Q: How does an antibody grip a patch where an exposed tryptophan and loop backbone sit among acidic and basic side chains? It has to cover a greasy ring while finding partners for the polar groups it takes out of water. The target is a Burkholderia glutaredoxin: MSAAARFTLYGRGWCHLCDEMRDALAPVAAECSASVDYVDIDADPALVARYDEDVPVLLLDGVEVCRHRFDEARVRGALARRGA

The starting antibody Fv is: VH: QVQLVESGGGVVRPGRSLRLSCAASGFTLSDYYMNWVRQAPGKGLEWVAYIYPRSSDGYYRDSVKGRFTISRDDSKNTLYLQMNSLRTEDTAVYYCARGGSYRIGGRRYKYGMDVWGLGTTVTVSS VL: DIVMTQSPLSLSVTPGEPASISCRSSQSLLGLSGINYLDWYLQKPGHSPQLLIYLVSNRASGVPDRFSGSGSGTEYTLKISRVEAEDVGVYYCMQDLMHPFTFGQGTKLEIK

A: That is a question of both shape and charge. All the structures and binding effects here are computed rather than measured. Numbering is sequential along each chain; H: and L: mark the binder's heavy and light chains, and unprefixed residues are the target's. Each trial is compared with the baseline, the best design so far.

Q: What's the predicted binding outcome of L:Y37M?

A: A large reduction. In CDR-L1, L:Tyr37 rests against His16 and hydrogen-bonds to Glu20. Methionine has neither ring nor hydroxyl, which may explain the loss, though the variant cannot be placed reliably on the target.

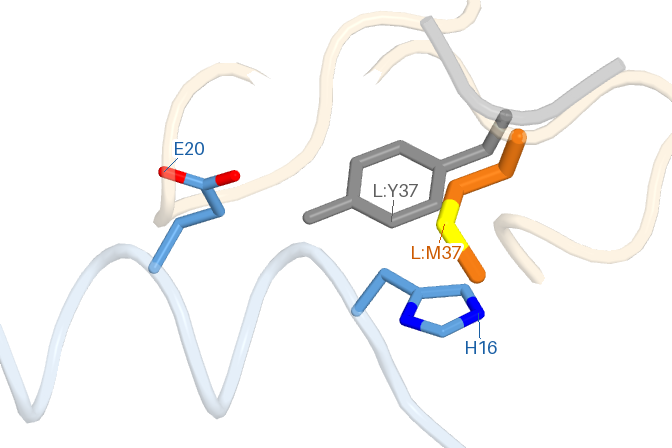
L:Y37M overlaid on the baseline pose near His16 and Glu20, with the old side chain gray, the new one orange and target residues blue. Throughout, dashed lines are the polar contacts of just the one model drawn; a bond that most other predictions lack is treated as absent in the text.

Q: Describe the change in predicted affinity from H:R107E.

A: It holds steady, and the baseline stays. H:Arg107 in CDR-H3 forms a salt bridge with Asp23 but lies against the like-charged Arg22. Glutamate makes no lasting contact, so losing an attraction and a repulsion together may roughly cancel.

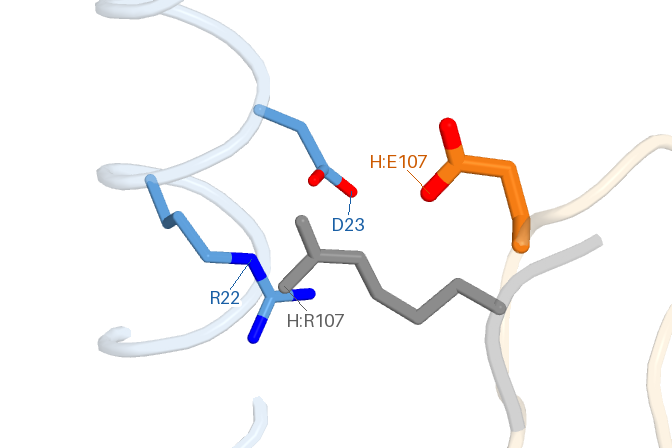
H:R107E with Arg22 and Asp23.

Q: Is binding better after L:Y37S + L:H99R, or not?

A: Not. It's predicted to be far worse, with no dependable pose. Besides removing the tyrosine, this replaces L:His99 in CDR-L3, which touches Arg12 and Cys15 and hydrogen-bonds to the Trp14 backbone. This trial cannot divide the blame between the edits.

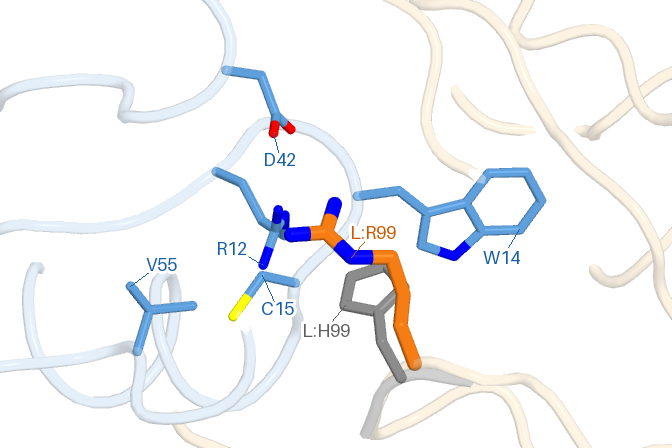
L:H99R overlaid on the baseline pose near Arg12, Trp14 and Cys15.

Q: Would H:Y50E be worth keeping for binding?

A: No, predicted binding declines sharply. H:Tyr50 in CDR-H2 lies against Trp14. The variant's placement is uncertain, but a carboxylate is probably a poor substitute for an aromatic ring beside the indole, since burying a charge is costly.

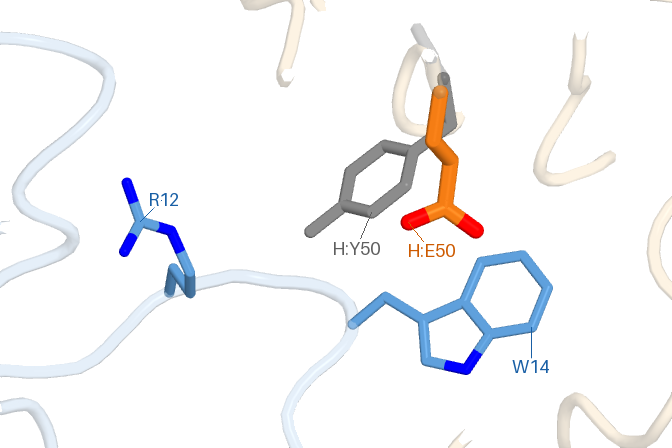
H:Y50E overlaid on the baseline pose near Arg12 and Trp14.

Q: What would you anticipate from L:G31Q?

A: A steep decline in predicted binding. L:Gly31 only grazes Glu20 and Arg69, and the glutamine variant has no trustworthy pose. Lost contacts don't explain this; CDR-L1 may need glycine's small size or its unusual backbone freedom.

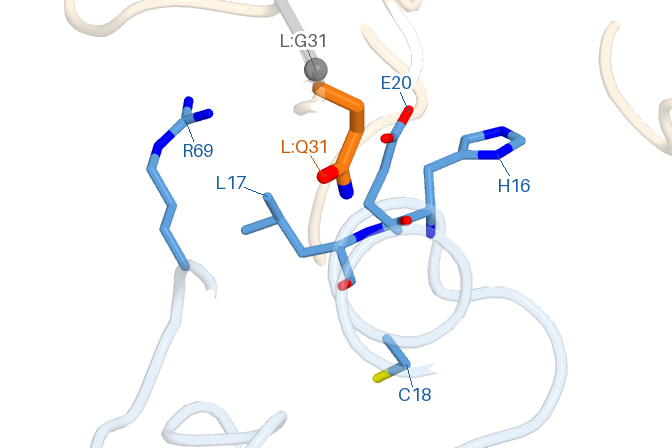
L:G31Q overlaid on the baseline pose near Leu17, Glu20 and Arg69.

Q: What's the binding outcome of H:G58R + L:L30Q?

A: No meaningful shift is predicted, so neither edit is kept. H:Arg58 hardly reaches Asp42, just like the glycine. L:Gln30 retains the leucine's hydrogen bond to Arg69, which uses the binder's backbone and so plausibly tolerates another side chain.

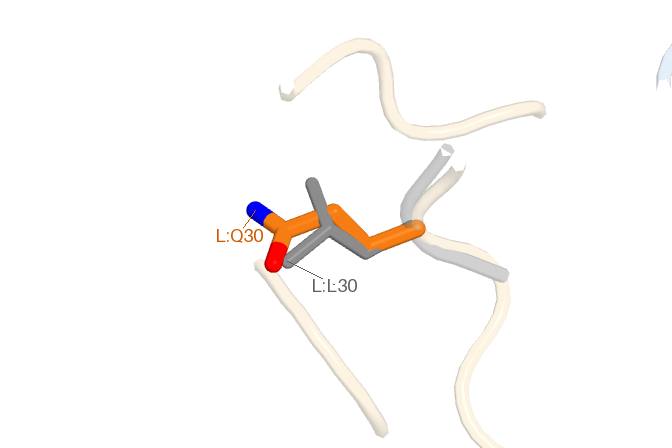
L:L30Q, with no target residue close enough to draw.

Q: How does predicted affinity change with H:K110Y?

A: It rises, and this becomes the baseline. H:Lys110 in CDR-H3 has a salt bridge with Asp19 and a hydrogen bond to the Gly13 backbone. Tyrosine gives up both, while keeping the contact with Trp14 and the bond from its own backbone to His16. H:Tyr33 also gains a hydrogen bond to the Trp14 backbone. An uncharged, more hydrophobic neighbor may suit the indole well enough to outweigh the lost salt bridge.

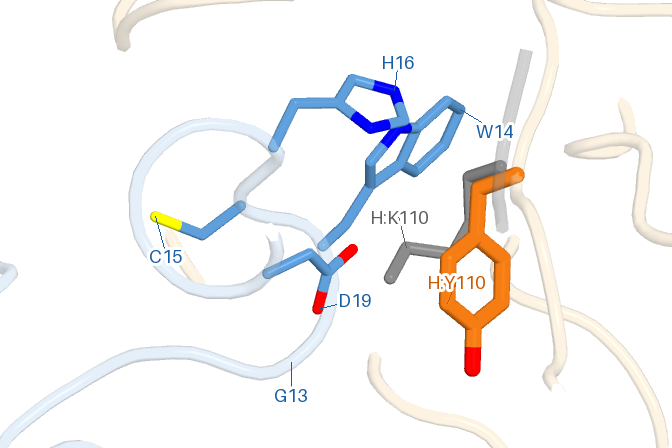
H:K110Y with Gly13, Trp14, His16 and Asp19.

Q: Is binding better after H:Y110L + L:H99K, or not?

A: Better, yes, by prediction, and both edits enter the baseline. H:Leu110 still lies against Trp14, though the bond to His16 goes. L:Lys99 loses histidine's contact with Cys15, but touches Trp14 and hydrogen-bonds to the backbone of Gly13 as well as Trp14. Nearby, H:Asn35 now meets Trp14 and H:Tyr50 bonds to the Gly13 backbone.

A closer fit around this loop seems to outweigh placing lysine near Arg12 and losing some light-chain contacts with Leu17, Glu20 and Arg69. Neither edit can be credited alone.

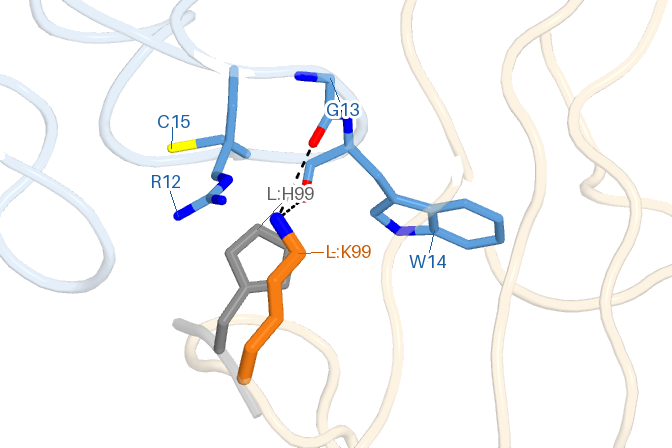
L:H99K with Arg12, Gly13, Trp14 and Cys15.

Q: If L:L32T were adopted, would it be worth keeping?

A: Yes, modelled binding improves, and it joins the baseline. L:Leu32 leans on Glu20 and bonds to it through the binder's backbone. Threonine keeps that bond, adds one from its hydroxyl and touches Arg69, while L:Ser33 settles against Glu20. A small hydrogen-bond donor probably suits this carboxylate better than a hydrocarbon does.

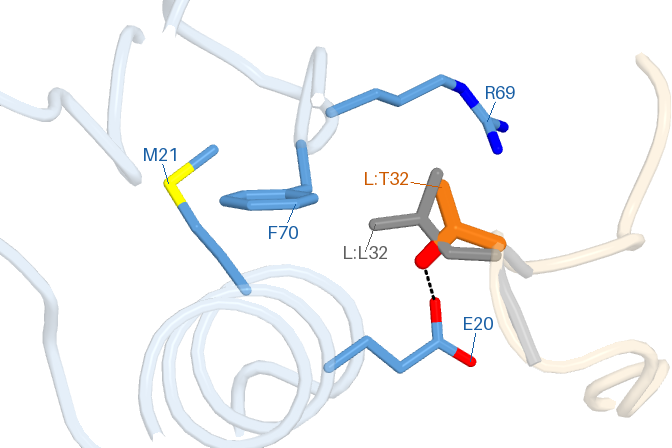
L:L32T with Glu20, Met21, Arg69 and Phe70.

Q: What would you expect from L:Y37S on its own?

A: A large decline in predicted binding, with no reliable pose. In this baseline L:Tyr37 contacts His16 and Glu20 and hydrogen-bonds to the latter. Serine has a hydroxyl but little reach. Taken with the methionine result, this suggests the position needs a ring that carries its hydroxyl out to Glu20.

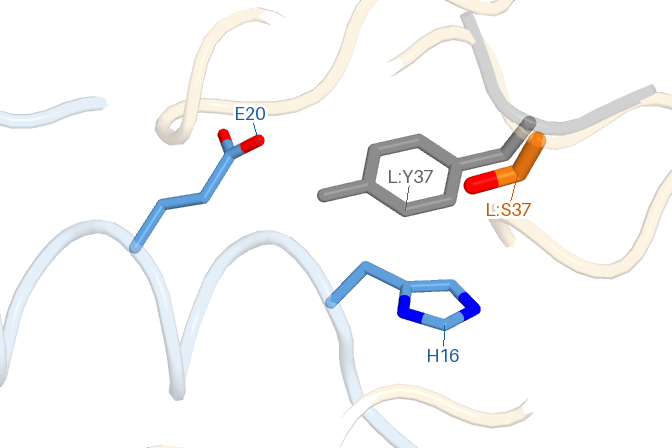
L:Y37S overlaid on the baseline pose near His16 and Glu20.

Q: What's the outcome of L:G31E + L:S33R?

A: A large reduction in computed binding. Where glycine makes only glancing contact, L:Glu31 presses on Leu17, Glu20 and Arg69 and forms a salt bridge with Arg69. L:Arg33 trades serine's side-chain hydrogen bond to Glu20 for salt bridges with Glu20 and Asp23. However, L:Leu30 loses its bond to Arg69, and L:Thr32 loses its hydroxyl bond to Glu20 and its contact with Arg69. The new charge pairs apparently fail to repay a disturbed loop fit, and either edit could be responsible.

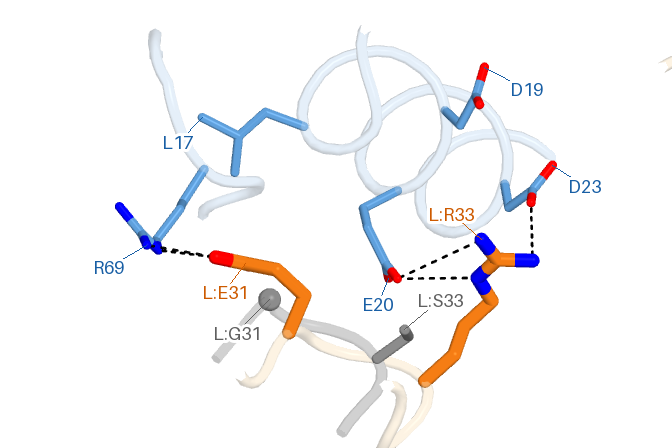
L:G31E + L:S33R with Leu17, Glu20, Asp23 and Arg69.

Q: Describe the change in predicted affinity from H:Y52R + L:S33I.

A: It falls. H:Tyr52 fits against Gly13, Asp40 and Asp42, hydrogen-bonding to the glycine's backbone and both acids; arginine offers only a salt bridge with Asp40. L:Ile33 still touches Glu20 but lacks serine's hydrogen bond. Either loss could matter, and a new backbone bond from L:Gly31 to Arg69 doesn't appear to compensate.

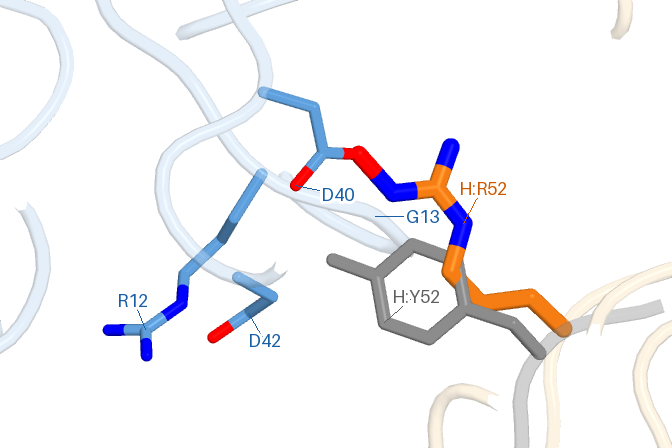
H:Y52R with Arg12, Gly13, Asp40 and Asp42.

Q: Is binding better after H:N35R + L:I35V, or not?

A: No, it's predicted to be much worse, and no convincing pose emerges. H:Asn35 sits against Trp14, whereas L:Ile35 only brushes Glu20. A long, charged arginine crowding the tryptophan is a plausible cause, but the trial doesn't isolate it.

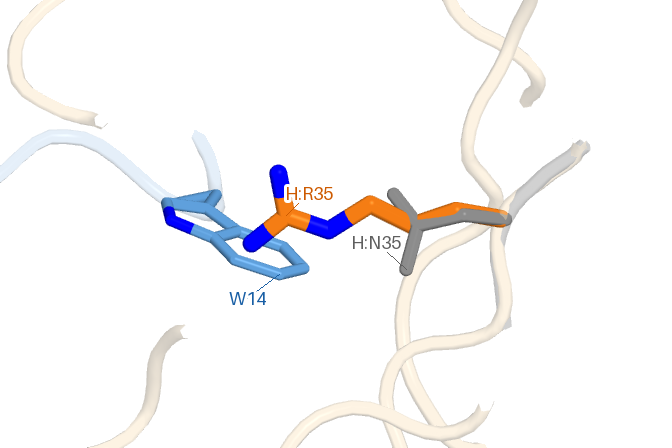
H:N35R overlaid on the baseline pose near Trp14.

Q: Would H:M113W be worth keeping?

A: No, predicted binding drops a long way. H:Met113 scarcely reaches Trp14, and tryptophan makes fuller contact. Other contacts shift too: H:Arg103 and H:Arg108 gain salt bridges with Asp23 and Glu20 respectively, H:Arg107 leaves Arg22, and H:Tyr52 no longer rests on Asp40. These changes don't readily explain the drop; the bulky ring may distort CDR-H3.

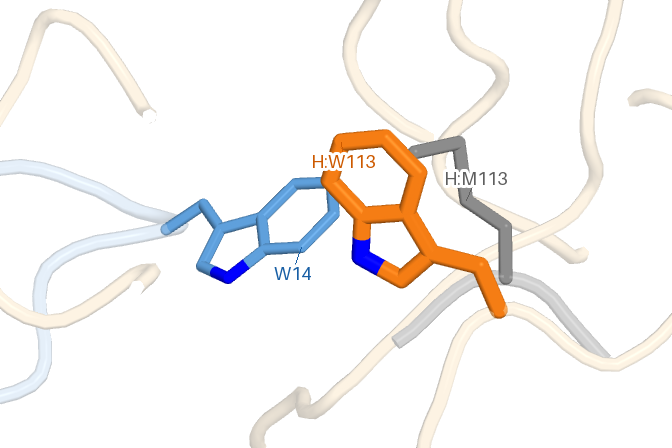
H:M113W with Trp14.

Q: What would you anticipate from H:Y33F?

A: Essentially no change in predicted binding, so the baseline stands. Phenylalanine covers Gly13 and Trp14 as H:Tyr33 does. The hydrogen bond to the Trp14 backbone disappears, as does that from L:Lys99 to Gly13, suggesting the ring matters more here than the hydroxyl.

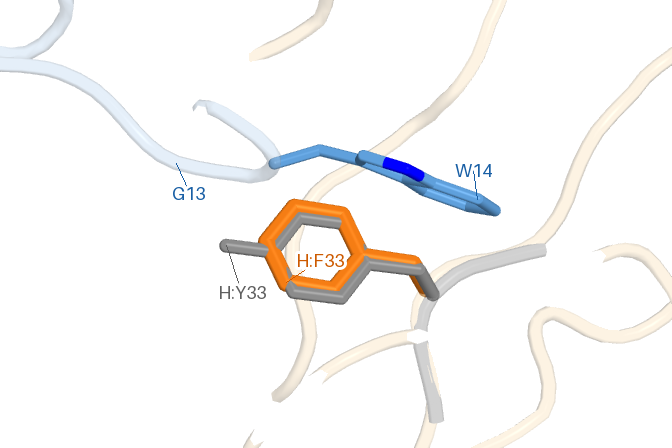
H:Y33F with Gly13 and Trp14.

Q: Which design ranks best overall?

A: The one carrying H:K110L + L:L32T + L:H99K. It is predicted to bind far better than the start, and its interface is modelled with confidence. Its sequence is: VH: QVQLVESGGGVVRPGRSLRLSCAASGFTLSDYYMNWVRQAPGKGLEWVAYIYPRSSDGYYRDSVKGRFTISRDDSKNTLYLQMNSLRTEDTAVYYCARGGSYRIGGRRYLYGMDVWGLGTTVTVSS VL: DIVMTQSPLSLSVTPGEPASISCRSSQSLLGTSGINYLDWYLQKPGHSPQLLIYLVSNRASGVPDRFSGSGSGTEYTLKISRVEAEDVGVYYCMQDLMKPFTFGQGTKLEIK

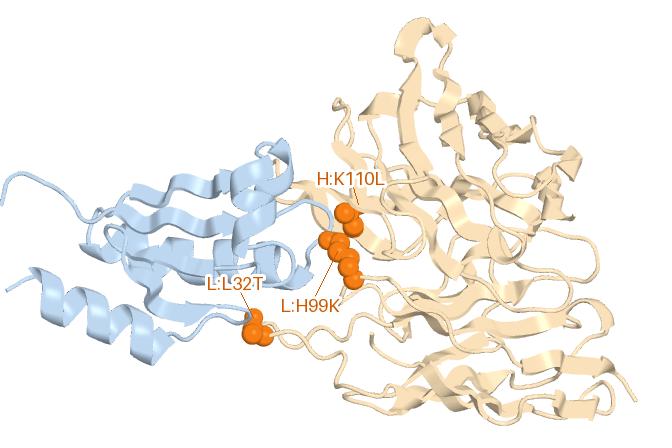
The whole final complex, with the target pale blue, the binder pale orange and side chains that differ from the start as orange spheres.

Q: So what does this target want from a binder?

A: The predictions favor a mostly uncharged enclosure for Trp14, made of H:Tyr33, H:Asn35, H:Tyr50, H:Leu110 and L:Phe101, with phenylalanine also acceptable at H:33. Around it they favor well-placed hydrogen bonds: L:Lys99 to the Gly13 and Trp14 backbone, L:Asp96 to Trp14 and His16, and H:Tyr52 to Asp40 and Asp42. Glu20 is best served by hydroxyls, from the long, aromatic L:Tyr37 and the small L:Thr32 and L:Ser33.

They argue against replacing L:Tyr37, putting a long side chain at L:Gly31, placing an acid at H:50 or adding bulk at H:113. Extra salt bridges are no guarantee of better predicted binding here, particularly when they come at the expense of an existing fit.